User: The target is the protein component of ribonuclease P from Carboxylicivirga. Its sequence is: MEQQRFTFKKQERLCSRDTIQSLFDKGQSFVKYPFRVTYMELDKNEKADAQILVSVSKRRFKRAYKRNRLKRLIREAYRLNKHQLTDELKERNVKLAIAFIYLPTEILDYTSIEKAMQKALKRVGKEALSDG

The starting antibody Fv is: VH: QVQLVQSGAEVKKPGASVKVSCKASGYLFTAYYIHWVRQAPGQGLEWMGRIDPILDIIKYAPRLQDRVTMTRDTSTSTVYMELSSLRSEDTAVYYCARGPENDMDSLLYWGQGTTVTVSS VL: DVVMTQSPLSLPVTLGQPASISCKSSQSVLLSFDTNLFNWFQQRPGQSPRRLIYEASNRDSGVPDRFSGSGSGTDFTLKISRVEAEDVGVYYCMQHRLYPFTFGQGTRLEIK

Co-folded model of the target and the binder:
């Protein structure tokens, strides 16, 4: 049994324009500050168990380096904590698209971002996979 | 405390347009959808659509999509619903609504309503 | 569109007696194993709608415990164990699983 790996591969990035539009049209949304989280089930034939989108408002963060720094912090929090969700997705043969939309006008510290990511992922799992 | 305060009553003639405002307070405006729901006199409730204030993405009810426009002004925490080519059957009370933190589409908080009367 | 069908549409009830309102959807509103995207609203005369029940069975804060919701998938019920004078109004079910979101026709509850 191999050790758990904390990777974040290209196929885990939600890039499809049509899928992103469907996610925001049909997805279920909740708030776990500092995030608004939207998720939707994907086709069983998708390669990754979860595909994520991190959204940081260009209108609220006009400097690209701030947006990119914030996106890296959020992706790092996801990368380190995703397995609590992705293991359950694999077990249940469910694929998800998930958007994390950053709400604040300032960059929060990593600890706050990571704690919220952990709670958001737990809630997505509870809502999308429900008790069997 | 979450509040949604709407603009005052309107009287319009057929063929005109009406623009109803909904000013939000007591929460982070951009974090939540705002929905619009209307109710004709003595009738049930009709969902008209919703706007995502942070992404400016709107989902309209198909029956109304040709005549309704939803916009927002994040600097004033206000959403707007504009209905064009008014007909007598558009006479209704128009509500804005917001869902709770745990479900953005589950219409917990309601504005006071705006009566729009379309008469010749 | 998901059609939400309420029965009865008119419900005269004697004070203190139970009341029951049915709502059926033309398509399942169950998002996950146990999460129904389904609400009950009360609208008293001259007021905005008030959410009573969310996710089919959860009472909102401040809603009296004489109100209860049940059901899943396509069949839902709102019960009032002992009707009080303040319960007069129209009750609506709503689904928000599929666009466009849709309401039932309403059930007018009146004191006999």

Where does it sit?

Reply: It lies across several target strands and the neighbouring helices and loops. All structures and outcomes here are computed predictions, untested by experiment. Numbering runs sequentially along each chain, and each step is compared with the parent, the best design so far.

User: What do heavy Thr30Ile and Glu101Val do together?

Reply: They underperform badly in silico. In the parent, Thr30 hydrogen-bonds to target Arg60, while Glu101 rests against target Val31 and pairs with its backbone. The variant cannot be placed reliably, and neither mutation can be blamed alone.

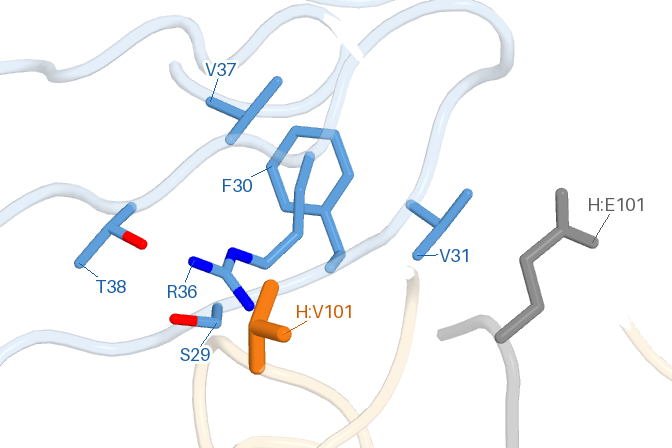
Heavy Glu101Val is overlaid on the parent's pose near target Val31, with the old side chain gray, the new one orange and the target blue. Only one of the repeated predictions is pictured each time, with dashes for its possible hydrogen bonds; the description keeps to bonds found in a majority of the models.

User: And heavy Asn102Asp?

Reply: It underperforms. Asn102 makes a backbone hydrogen bond with target Arg123. An acid might seem suited to that neighbour, but the variant's pose is uncertain, leaving the loss unexplained.

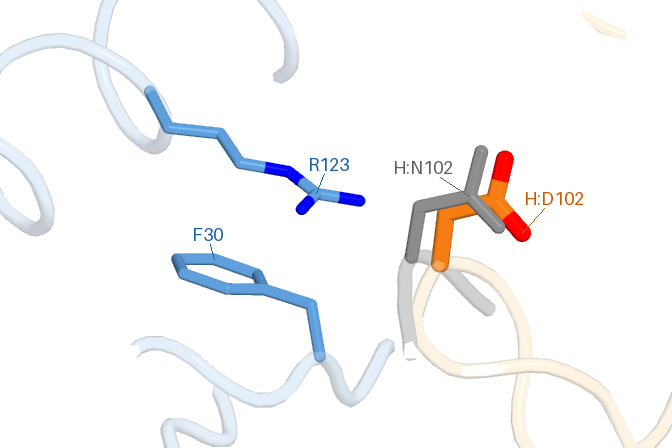
Heavy Asn102Asp is shown with target Phe30 and Arg123.

User: What about heavy Ala31Glu with Lys59His?

Reply: The pair underperforms by a wide margin. Ala31 sits against target Leu103, whereas Lys59 only grazes target Asp25. No dependable pose emerges to show what their replacements do.

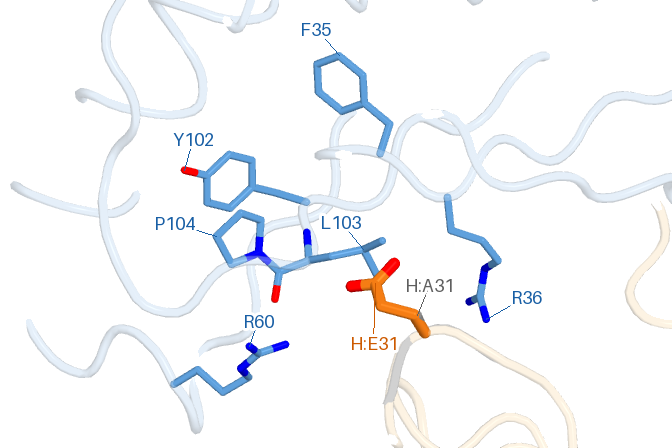
Heavy Ala31Glu is overlaid on the parent's pose near target Arg36 and Leu103.

User: And heavy Ala31Gln alone?

Reply: It also underperforms severely, again without a trustworthy pose. Glutamine is neutral, so the trouble may be size: alanine's methyl group could be all that fits comfortably beside target Leu103.

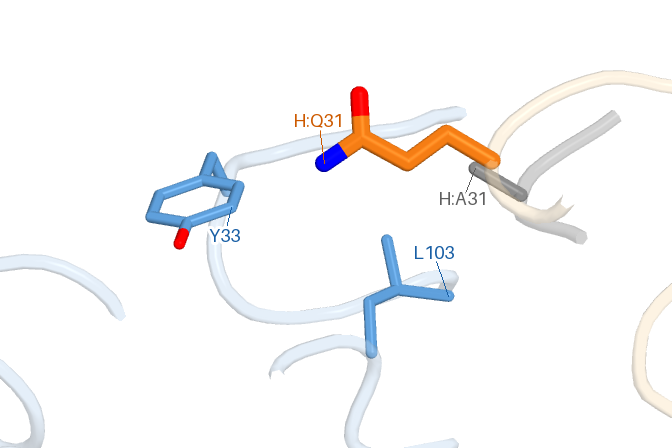
Heavy Ala31Gln appears beside target Tyr33 and Leu103.

User: How does heavy Met104Leu fare?

Reply: It greatly outperforms the parent in silico and takes its place. Methionine touches target Ser29 and Arg36. Leucine keeps both, adds target Phe30 and Val31, and forms a backbone-to-backbone hydrogen bond with Ser29. Heavy Tyr33 also gains packing against that serine. The shorter, branched side chain probably lets the loop settle closer to the strand.

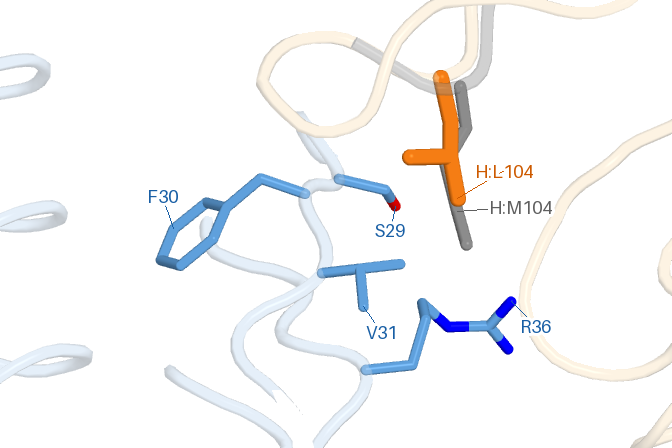
Heavy Met104Leu is shown with target Ser29, Phe30, Val31 and Arg36.

User: What about heavy Tyr33Phe with light Tyr99Met?

Reply: This step outperforms, and both mutations carry forward. Lacking the hydroxyl, heavy Phe33 loses a hydrogen bond to target Ser29 but still leans on it. Light Met99 only brushes target Asp25, where tyrosine packs, and heavy Ala31 gains a backbone hydrogen bond with target Arg36. The interface may be seated better, though neither mutation can claim the credit alone.

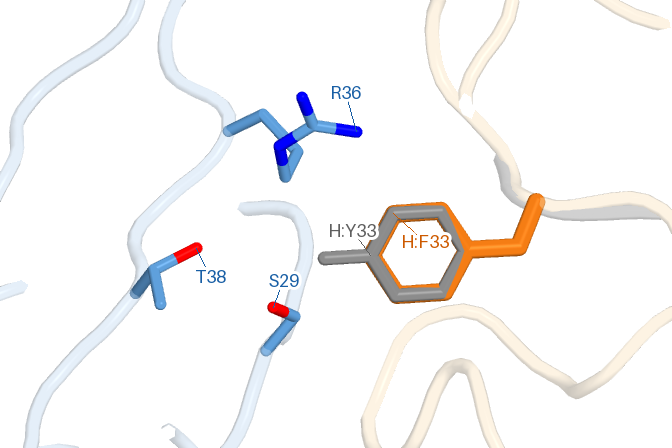
Heavy Tyr33Phe appears with target Ser29, Arg36 and Thr38.

User: And heavy Ala31Gln with Lys59Arg?

Reply: Together they underperform sharply. Gln31 still touches target Leu103 but loses the bond with target Arg36, and heavy Leu104 loses contact with target Val31. Arg59 keeps the salt bridge that Lys59 now makes with target Asp25 and adds a hydrogen bond to its backbone. Given its earlier result alone, glutamine is the likelier cause.

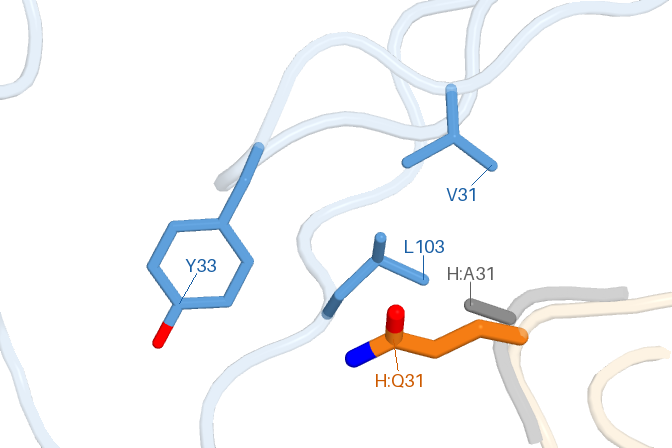
Heavy Ala31Gln is shown with target Val31, Tyr33 and Leu103.

User: What happens with heavy Asp52Gln?

Reply: The variant underperforms heavily. Asp52 forms a salt bridge with target Arg36, which neutral glutamine cannot reproduce. That charge pair probably anchors the loop, although the new pose is too uncertain to interpret.

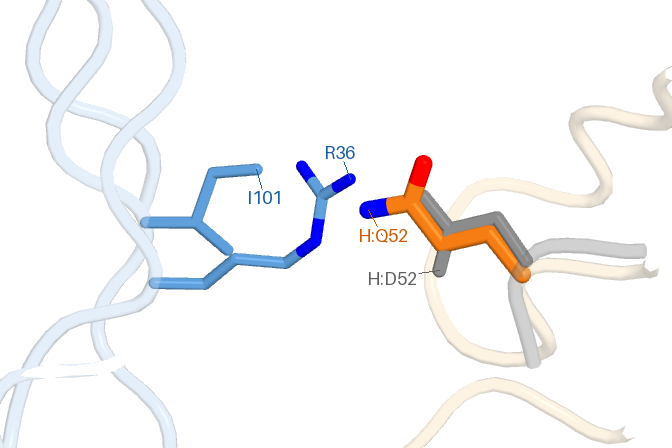
Heavy Asp52Gln appears with target Arg36 and Ile101.

User: And heavy Tyr32Gly?

Reply: It underperforms by a long way. Tyrosine lies against target Val31, while glycine merely skims target Arg36. Removing the ring likely costs hydrophobic contact and may loosen the loop.

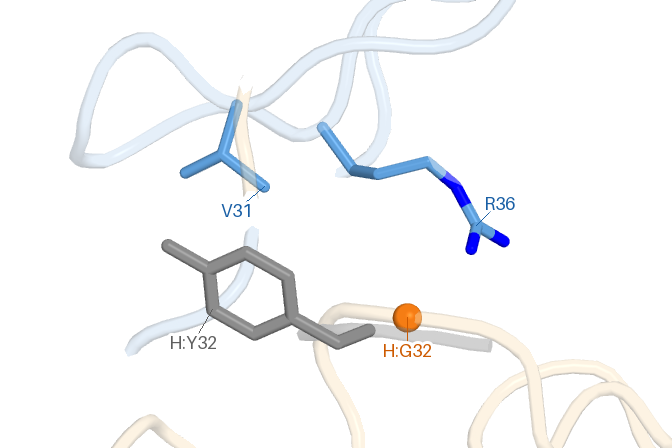
Heavy Tyr32Gly is shown with target Val31 and Arg36.

User: What does light Leu37Val do?

Reply: It performs about the same, so the parent stays. Leucine packs against target Gln28 and the shorter valine hardly reaches it, suggesting that this contact contributes little.

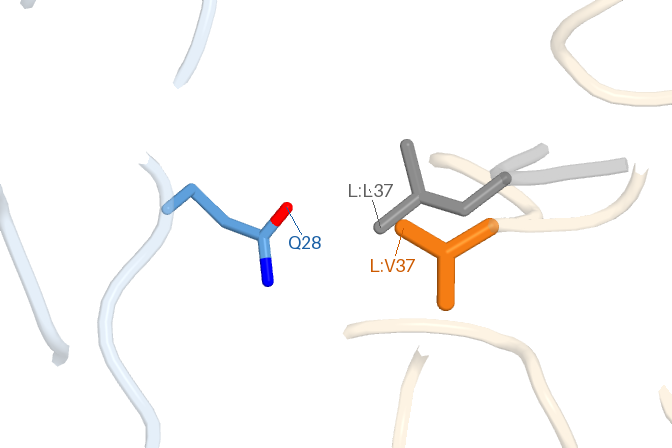
Light Leu37Val appears beside target Gln28.

User: How about heavy Lys59Ile with light Phe33Asp?

Reply: That combination strongly underperforms in silico. Heavy Ile59 still touches target Asp25 but gives up the salt bridge. Light Asp33 keeps phenylalanine's contact with target Ser130 while bringing a negative charge against target Glu127. Lost attraction, new repulsion or both could be responsible.

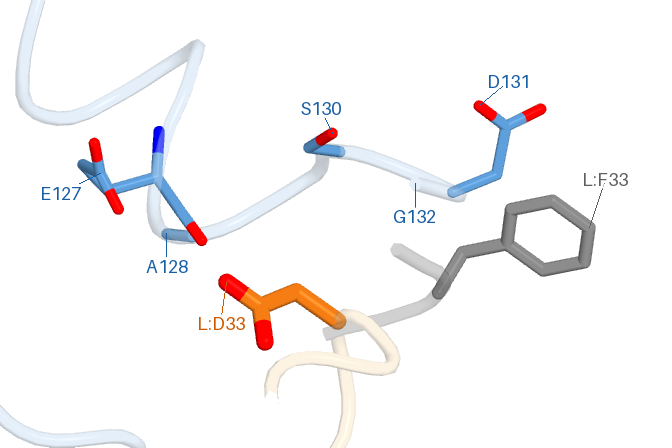
Light Phe33Asp is shown with target Glu127, Ala128 and Ser130.

User: And light Leu31Asn?

Reply: It outperforms and becomes the parent. Leucine simply rests on target Gln28, whereas asparagine's amide can act as a polar partner, and a hydrogen bond forms. Nearby, light Ser32 gains contact with target Glu41, and light Phe33 with target Tyr39 and Met40, so the benefit may extend along the loop.

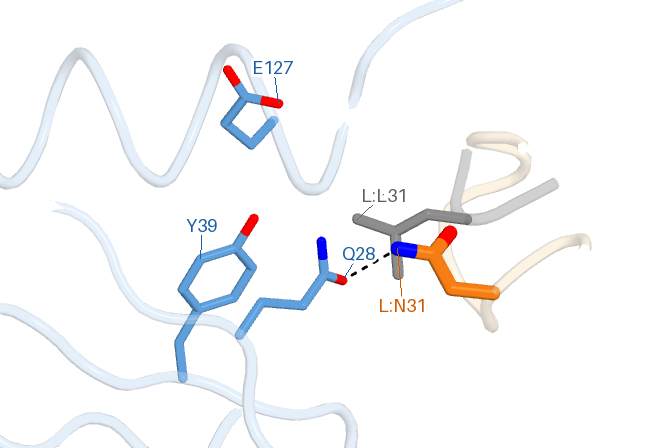
Light Leu31Asn appears with target Gln28, Tyr39 and Glu127.

User: What about light Phe33Asp by itself?

Reply: Alone, it underperforms drastically. The parent's ring now nestles among target Tyr39, Met40, Glu41, Leu96 and Ala128. Aspartate hydrogen-bonds to Tyr39 and still touches Ala128, but loses the other packing and sits against target Glu127. One hydrogen bond apparently cannot repay the lost burial and the repulsion.

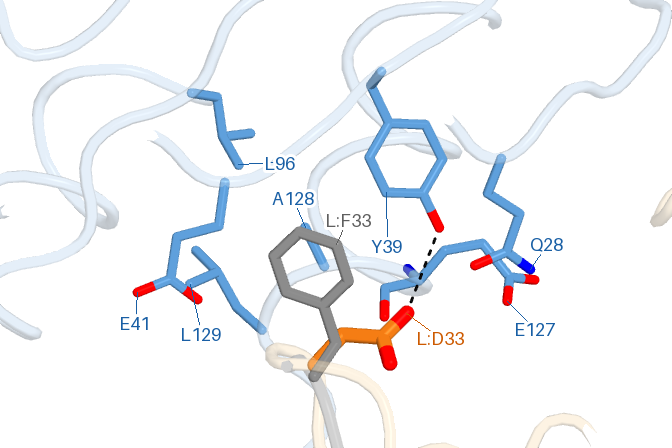
Light Phe33Asp is shown with target Tyr39, Leu96, Glu127 and Ala128.

User: And light Leu30Lys?

Reply: The result is essentially level, and the parent is kept. Neither side chain makes a lasting contact with the target, which probably explains the tolerance.

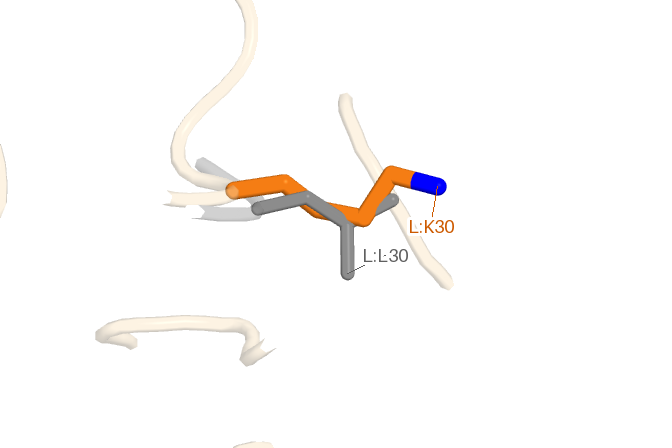
Light Leu30Lys appears with no target residue near enough to draw.

User: What do heavy Leu28Phe and Ile54Asp do?

Reply: They underperform. Phe28 keeps leucine's contact with target Leu103 but loses target Tyr33. Asp54 trades packing against target Ile101 and Leu103 for a salt bridge with target Arg60 and a backbone hydrogen bond with target Arg59. Heavy Leu55 and Ile57 also lose contact with target Ile101 and Phe24, respectively. The polar gains seem not to cover the hydrophobic losses, though the mutations' effects cannot be separated.

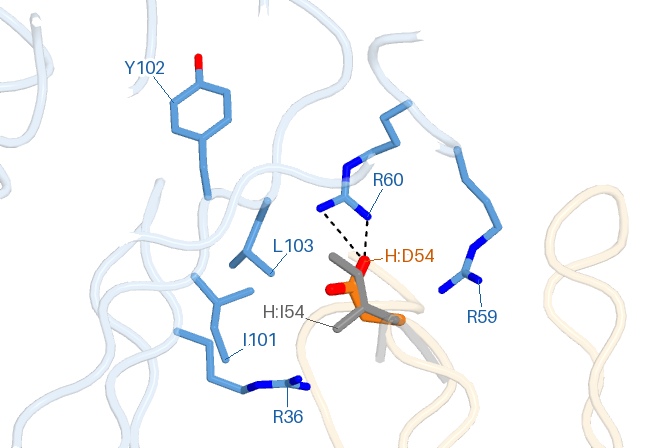
Heavy Ile54Asp is shown with target Arg59, Arg60, Ile101 and Leu103.

User: Which design is best overall?

Reply: The one carrying heavy Tyr33Phe and Met104Leu with light Leu31Asn and Tyr99Met, which far outperforms the start in silico. Its sequence is: VH: QVQLVQSGAEVKKPGASVKVSCKASGYLFTAYFIHWVRQAPGQGLEWMGRIDPILDIIKYAPRLQDRVTMTRDTSTSTVYMELSSLRSEDTAVYYCARGPENDLDSLLYWGQGTTVTVSS VL: DVVMTQSPLSLPVTLGQPASISCKSSQSVLNSFDTNLFNWFQQRPGQSPRRLIYEASNRDSGVPDRFSGSGSGTDFTLKISRVEAEDVGVYYCMQHRLMPFTFGQGTRLEIK

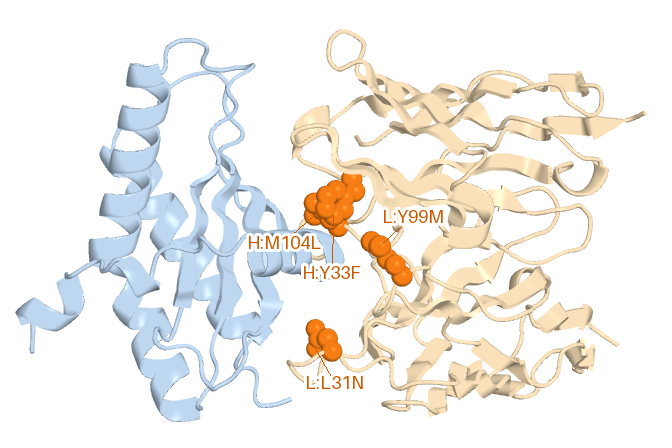
The final complex is shown with the target pale blue, the binder pale orange and side chains that differ from the start as orange spheres.

User: What does this target want from a binder?

Reply: The predictions favor a close fit along the target strand from Ser29 to Val31, with leucine at heavy 104, a ring retained at heavy 32, and backbone pairing from heavy 101 and 104. They favor an acid at heavy 52 facing target Arg36, and a small residue at heavy 31. On the light chain, they prefer asparagine at 31 for target Gln28 and phenylalanine at 33 for the patch around target Tyr39 and Leu96.

Paired mutations suggest, less firmly, keeping heavy 54 hydrophobic and heavy 59 positive, while light 30 and 37 tolerate the substitutions tried. The changes to avoid are enlarging heavy 31, stripping heavy 32 to glycine, neutralizing heavy 52, and placing an acid at light 33 beside target Glu127.